The target is fluoroacetyl-CoA thioesterase from Eubacteriales.

Target sequence: MDLNTGMKMTLTDTVTMDNAAKTLGSGSLLVYGTPAMLLLVEKTAVALLEGHLDEGMTTVGTNLNVDHVSATPLDAEVSCQVELTEIDRKRLVFSVEVKDAAGVIGKGTHERFIVQADKFQQKANGKFQA

Starting antibody Fv, numbered sequentially along each chain: VH: QVQLQESGPGLVKPSETLSLTCTVSGFSVSRDSWHWVRQAPGKGLEWLGVIDLFGDTYYNTPFTSRLTISVDTSKNQFSLKLSSVTAADTAVYYCARINGTKGTHWGQGTLVTVSS VL: EIVLTQSPDFQSVTPKEKVTITCRASQSVGKDLHWYQQKPDQSPKLLIKHASQSASGIPSRFSGSGSGTDFTLTINSLEAEDAATYYCQQTFTSIWTFGQGTKLEIK

In silico complex, binder last:
């Protein structure tokens, strides 16, 4: 495992009809949906970790605590930067900042846990077996 | 507000098992990692171990054969068992949440004396 | 195991003085070094996290510095309520350790 605190990643997204709040069902307005912003946050953290985990390992999201403080209209670009701020054994914490052309639209934290992919999938598949 | 409270017997006989429970209020025990730390009278802090969100445990090296940390989600508690105790295990035992983002919270501590 | 060695073990101090406590790690811990205050008959209280970041609600007279193996806690103008034992802690490895403690008393 080749992870260090201070590592950063940035991904972008464009506000479209497909990720607008009205279309996602998270509101009635044609603005960047909060669920889309949170998806971008997770994708950015996953992208940061790519190539840095041991073979057979992946991560699962365990917490999102992100404020969505400003609306972004259709056709605008947003960017999400995450920084790895804490490594506690298998627990990873990221600071999150999402911006559009006018400034910060989202800020907070995201947590992920390193898991063994096949074992975790098997446990999830067997959750309700009688 | 997150609060932690230790409970259990204050006196344990040598060679027996020390058993303590920490009751967590204001937060779900299943959503964080939970620690045990102890302090012998007049001595420094000694980290014992932790249990994480998925039930994995990590124990300080001297305790790997004697220490068990477990969670009871139905009671919102986590527990410590330390087997084969001696007088050297006499200490104040603290349960704690040590989280760089969500905060650090300690129980008030409970003295456990190992004596015949 | 990472051993943390604090200096001094004990110091008698006068109010308003500047106090410096050091912590040396047996190997590099990056910035994963934290400082706790413990008053008599109380639970430990986090003062400084990640070498230099103040914990919530901690007076500005407390500051921390360092990285790697050498770390310092500074109290810039000591107050009477600062009489306590101070511990450094590393969280760099999966097995956490504390320093042996530094006791500050008021003259």
């Amino acid at each position: 495992m080749d992870l260090n605190t201070g590592m950063k990643m940035t991904l972008t997204d464009t506000v479209t009809m497909d990720n607008a709040a009205k279309t996602l069902g998270s509101g009635s307005l044609l603005v960047y949906g909060t669920p889309a912003m949170l998806l971008l946050v997770e994708k950015t953290a996953v992208a940061l970790l790519e190539g840095h985990l041991d073979e057979g390992m992946t991560t699962v999201g365990t917490n999102l605590n992100v404020d969505h403080v400003s609306a972004t209209p259709l056709d605008a670009e947003v960017s999400c930067q995450v920084e790895l701020t804490e490594i506690d054994r298998k627990r990873l914490v990221f600071s999150v900042e999402v911006k559009d052309a006018a400034g910060v639209i989202g800020k907070g934290t995201h947590e992920r846990f390193i898991v063994q992919a096949d074992k975790f999938q098997q446990k999830a598949n067997g959750k309700f077996q009688a | 507000q997150v609060q932690l409270q230790e409970s259990g017997p204050g006196l344990v006989k040598p060679s027996e098992t020390l058993s303590l429970t920490c009751t967590v209020s204001g937060f779900s025990v299943s959503r964080d990692s939970w620690h045990w730390v102890r302090q012998a009278p007049g001595k420094g802090l000694e980290w014992l171990g932790v249990i994480d969100l998925f039930g994995d445990t990590y124990y300080n090296t001297p305790f790997t054969s004697r220490l068990t940390i477990s969670v009871d989600t139905s009671k919102n508690q986590f527990s410590l068992k330390l087997s084969s105790v001696t007088a050297a295990d006499t200490a104040v035992y603290y349960c704690a949440r040590i989280n760089g983002t969500k905060g650090t919270h300690w129980g008030q501590g409970t003295l456990v004396t190992v004596s015949s | 195991e990472i051993v943390l060695t604090q200096s001094p073990d004990f110091q008698s101090v006068t109010p308003k003085e500047k106090v410096t406590i050091t912590c040396r790690a047996s190997q590099s811990v990056g910035k994963d070094l934290h400082w706790y205050q413990q008053k008599p008959d109380q639970s430990p209280k986090l003062l400084i996290k990640h070498a230099s970041q103040s914990a919530s609600g901690i007076p500005s007279r407390f500051s921390g510095s360092g990285s790697g193996t050498d770390f310092t806690l500074t109290i810039n103008s000591l107050e009477a309520e600062d009489a306590a034992t101070y511990y450094c802690q590393q969280t760099f490895t999966s097995i956490w350790t504390f320093g042996q403690g530094t006791k500050l008393e008021i003259k």

However plausible they look, the structures and binding effects described here are computed predictions, not measurements.

The starting antibody serves as the template for VH Y58R, which replaces a CDR-H2 tyrosine that rests against Arg89 in a target loop. This change is predicted to destabilize the complex severely. The variant cannot be placed reliably on the target, so its contacts are unknown. A likely cause is that it trades an aromatic surface for a positive charge beside two others, the target's Arg89 and Lys90.

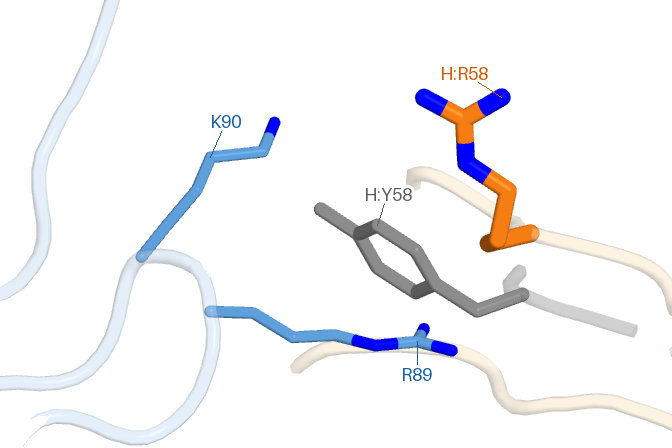
VH Y58R, with the old side chain in gray, the new one in orange, and target residues Arg89 and Lys90 in blue. The close-ups each come from a single predicted structure, whose polar contacts are dashed; only those that persist from model to model count as bonds in the text.

In the same CDR, VH D52F puts a phenylalanine where an aspartate lies against Phe113, on a target strand. The swap is predicted to destabilize the complex, and no trustworthy binding geometry emerges. Pairing two aromatic rings sounds attractive, but there may be too little room, and the aspartate's charge may suit the basic target loop nearby.

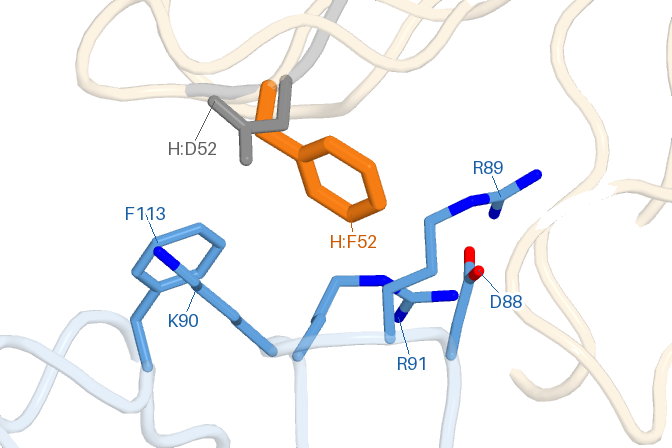
VH D52F beside target residues Asp88, Arg89, Lys90, Arg91 and Phe113.

Over in CDR-H3, VH Asn99 only grazes the target's Arg91, and N99D turns its amide into an acid. The design is predicted to destabilize the complex. Its position on the target is uncertain, leaving no evidence of a salt bridge to Arg91. The target's Glu86 is also close and might repel the added negative charge.

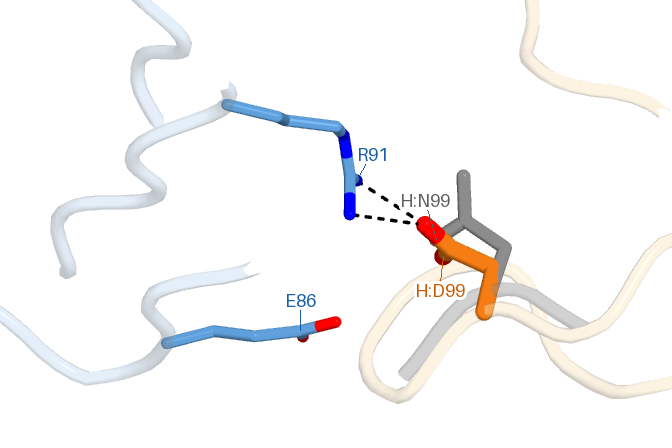
VH N99D with target residues Glu86 and Arg91.

VH L53P exchanges a CDR-H2 leucine that leans on the target's Phe113 for proline. This is predicted to stabilize the complex, and the design becomes the template. Pro53 meets the same phenylalanine, so the contacts alone do not explain the gain. Because proline restricts the backbone, it may hold the loop in a shape that fits the target.

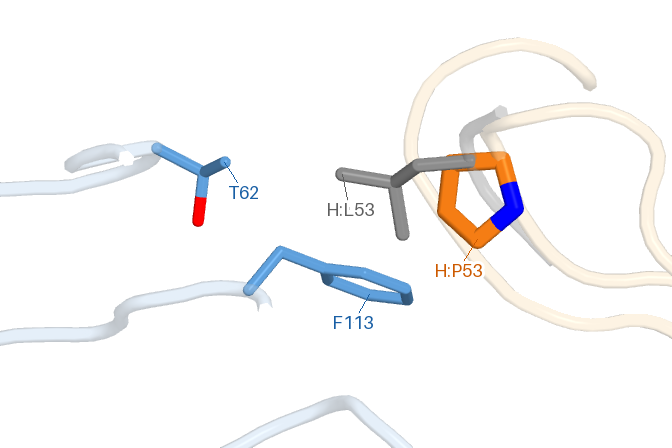
VH L53P near target residues Thr62 and Phe113.

In CDR-L3, VL Ser94 sits against the target's Arg89 and makes a backbone hydrogen bond with it. Enlarging it through S94W is predicted to leave the stability of the complex about the same, so the template keeps its serine. Trp94 makes both of the old contacts and adds none, which suggests that the large ring finds little extra to do here.

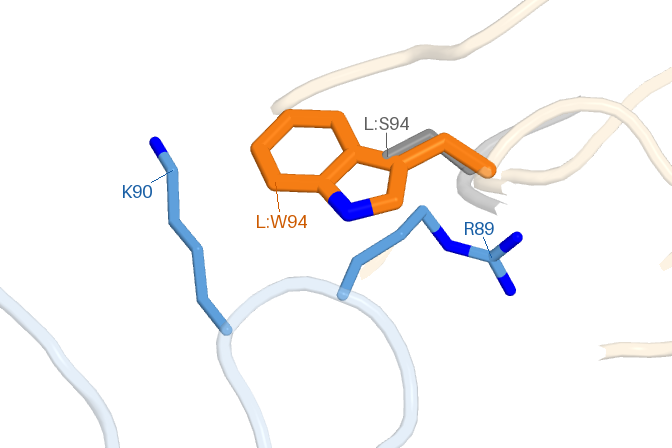
VL S94W with target residues Arg89 and Lys90.

Two positions along, VL W96Y shrinks a tryptophan that lies across the target's Asp88 and Arg89. The change is predicted to destabilize the complex greatly, and the antibody has no dependable placement. Tyrosine is still aromatic, but its single ring probably cannot cover this stretch of loop as the broader indole does.

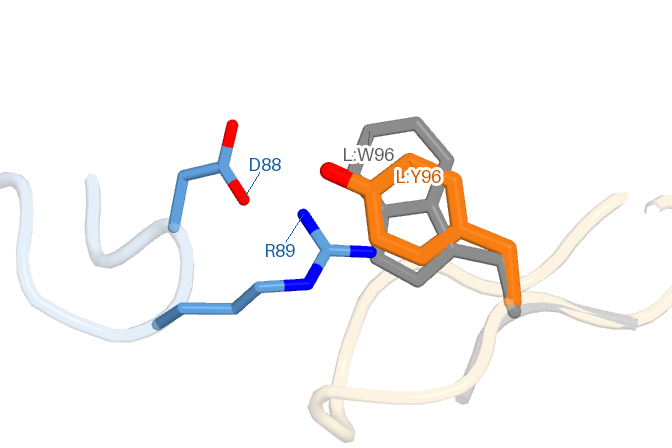
VL W96Y laid onto the template's pose, with target residues Asp88 and Arg89.

VH G100F adds a side chain to a CDR-H3 glycine whose contact is a backbone hydrogen bond with the target's Glu86. The design is predicted to stabilize the complex and takes over as the template, now carrying VH L53P/G100F. Phe100 keeps the hydrogen bond and also presses against Glu86. Glutamate has a short hydrocarbon stem beneath its charge, so the ring plausibly gains packing that glycine could not supply.

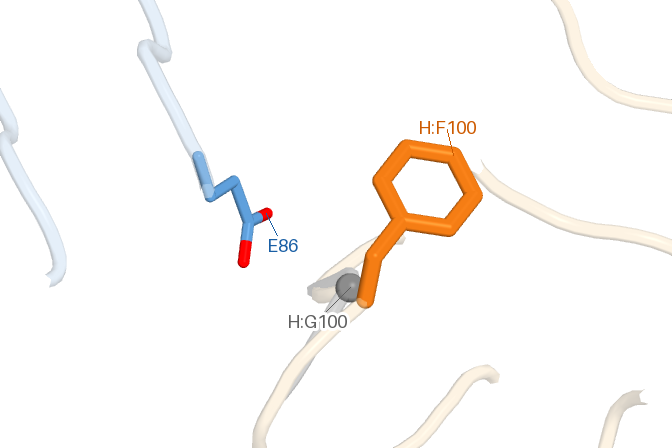
VH G100F next to target residue Glu86.

VL Phe92, in CDR-L3, just brushes the target's Asn4, and F92T makes it smaller and more polar. The predicted stability of the complex is essentially unchanged, and the change is not carried forward. Thr92 has no lasting contact with the target, so the original touch probably contributes little.

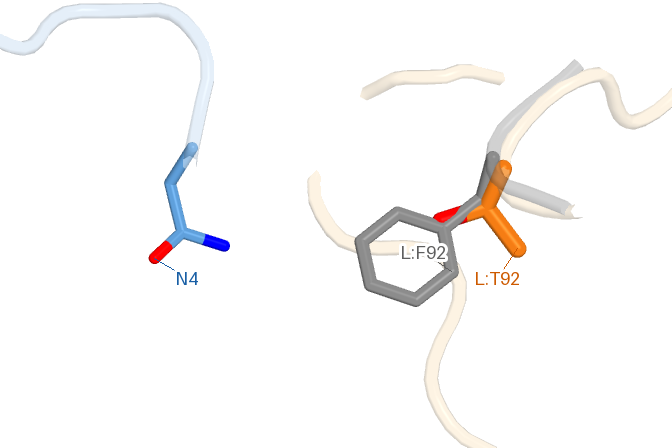
VL F92T and target residue Asn4.

VH V50E places an acid in CDR-H2, where valine packs against the target's Arg89. It is predicted to destabilize the complex sharply. Glu50 does form a salt bridge with Arg89, and VH Phe54 gains packing with the target's Val60 and a backbone hydrogen bond with its Lys123. However, VH Phe100 and Thr101 lose their backbone hydrogen bonds to the target's Glu86, and Phe100 loses its packing there too. The new ion pair seems to come at the expense of a more valuable grip by CDR-H3.

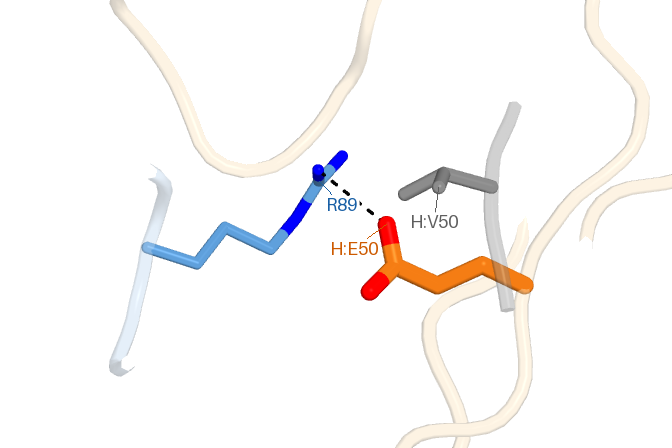
VH V50E beside target residue Arg89.

VH Ile98 in CDR-H3 makes only marginal contact with the target's Asp88, and I98R sets a positive charge near that acid. The complex is predicted to be strongly destabilized, with no clear docking arrangement. The long arginine may not fit where isoleucine does, or it may be repelled by the target's Arg91.

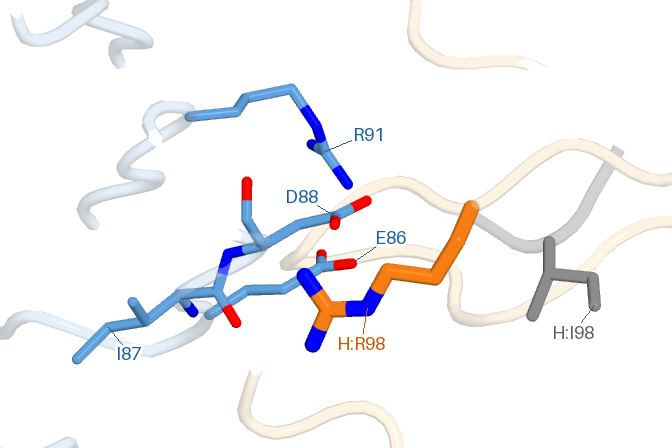
VH I98R laid onto the template's pose, with target residues Glu86, Ile87, Asp88 and Arg91.

VH D52I returns to the CDR-H2 aspartate, which in the current template only skims the target's Phe113. Isoleucine here is predicted to destabilize the complex by a wide margin, and its contacts cannot be assigned with confidence. Like phenylalanine before it, it replaces a small charged group with hydrophobic bulk. The aspartate's size or polarity therefore appears to matter more than its light contact suggests.

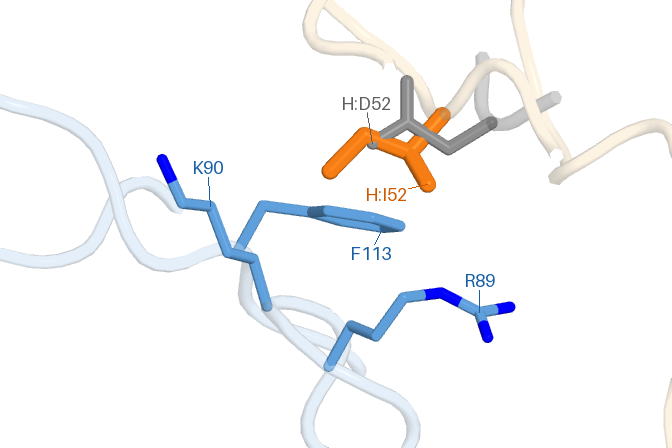
VH D52I among target residues Arg89, Lys90 and Phe113.

VL W96Y comes up again, now with VH Phe100 present, and replaces the same tryptophan over the target's Asp88 and Arg89. Once more it is predicted to destabilize the complex heavily, leaving the binding mode unresolved. The added packing in CDR-H3 apparently cannot make up for the missing indole.

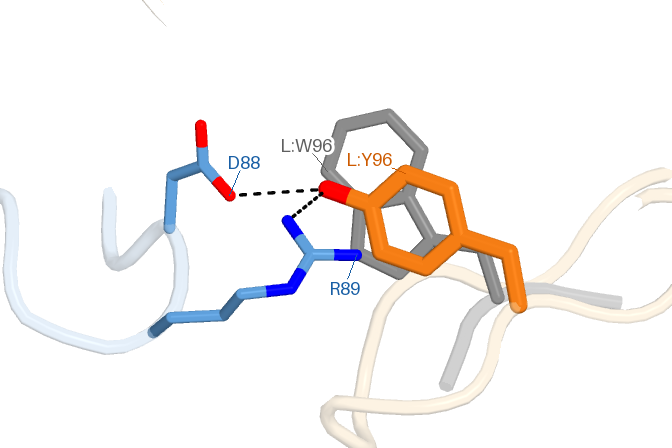
VL W96Y with target residues Asp88 and Arg89.

With VH N99V, a branched hydrophobic residue replaces the CDR-H3 asparagine, which now lightly touches the target's Glu86 and Arg91. A large destabilization of the complex is predicted. Yet Val99 packs against Arg91 and VH Phe54 picks up the target's Thr62, so the contacts do not account for the loss. Since aspartate also fares poorly here, asparagine's neutral amide may help shape the loop.

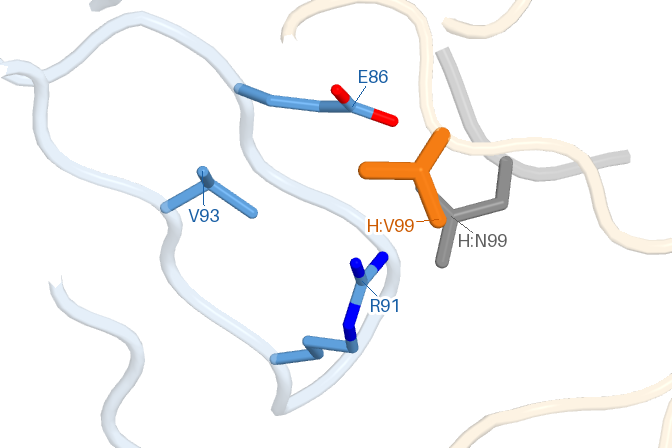
VH N99V near target residues Glu86, Arg91 and Val93.

VL S94W is also repeated on the VH L53P/G100F template, where the serine still has its packing and backbone hydrogen bond with the target's Arg89. This time the change is predicted to stabilize the complex, and it joins the template. Trp94 preserves both contacts and also reaches the target's Lys90. An indole lying along the hydrocarbon stems of basic residues could explain the gain. Only VH G100F separates the two backgrounds, so it may subtly alter how the antibody sits.

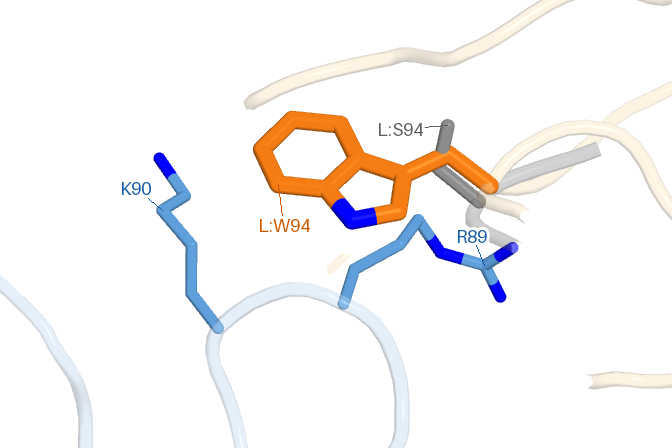
VL S94W alongside target residues Arg89 and Lys90.

In CDR-H1, VH D32S removes the charge from an aspartate that makes glancing contact with the target's Arg91. The design is predicted to destabilize the complex substantially and is set aside. The antibody adopts a different pose, in which Ser32 faintly contacts the target's Met1 and Asp54. Attraction between the aspartate and Arg91 may help orient the antibody even without close packing.

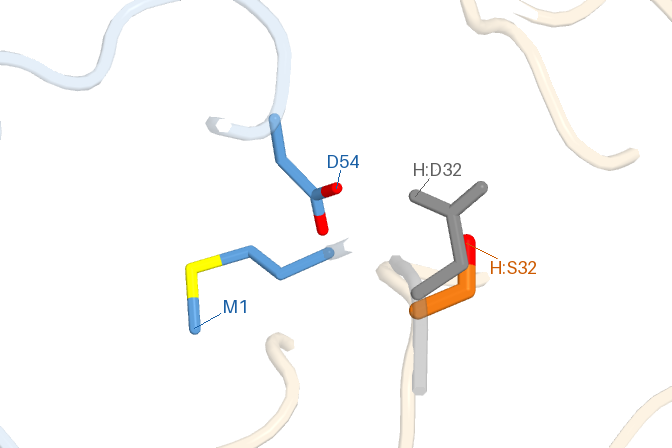
VH D32S, with the template laid onto the variant's pose, near target residues Met1 and Asp54.

The best design overall combines VH L53P/G100F with VL S94W: VH: QVQLQESGPGLVKPSETLSLTCTVSGFSVSRDSWHWVRQAPGKGLEWLGVIDPFGDTYYNTPFTSRLTISVDTSKNQFSLKLSSVTAADTAVYYCARINFTKGTHWGQGTLVTVSS VL: EIVLTQSPDFQSVTPKEKVTITCRASQSVGKDLHWYQQKPDQSPKLLIKHASQSASGIPSRFSGSGSGTDFTLTINSLEAEDAATYYCQQTFTWIWTFGQGTKLEIK

Its complex is predicted to be far more stable than the starting one, and the interface is modelled with moderate confidence.

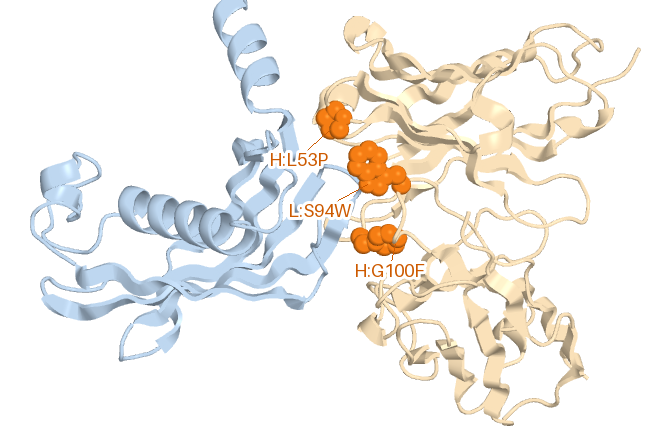
The whole final complex, with the target in pale blue, the antibody in pale orange, and the side chains from VH L53P/G100F and VL S94W as orange spheres.

Taken together, the predictions favor a binder that surrounds the target's Asp88, Arg89 and Lys90 with aromatic side chains. VH Tyr58 and VL Trp96 do this from the start, and VL Trp94 helps once VH Phe100 is present. Tyr58 also hydrogen bonds to Lys90 in the best design, while VH Asp56 forms a salt bridge with it.

On the target's strands, Phe113 is met by VH Asp52, Pro53 and Phe54, with a small polar residue preferred at 52 and proline over leucine at 53. The target's Glu86 is held by hydrogen bonds from VH Phe100 and Thr101 and by packing from Phe100, and VH Lys102 pairs with the target's Glu111. The roles of VH Phe54, Asp56, Thr101 and Lys102 rest on modelled contacts alone, since none is varied.

The predictions argue against arginine at VH 58 or 98, hydrophobic bulk at VH 52 and a smaller ring at VL 96. They also favor keeping VH Asp32, Val50 and Asn99. Against this target, a residue with little direct contact can still be hard to replace, and a new salt bridge appears to be a poor trade if it loosens the hold on Glu86.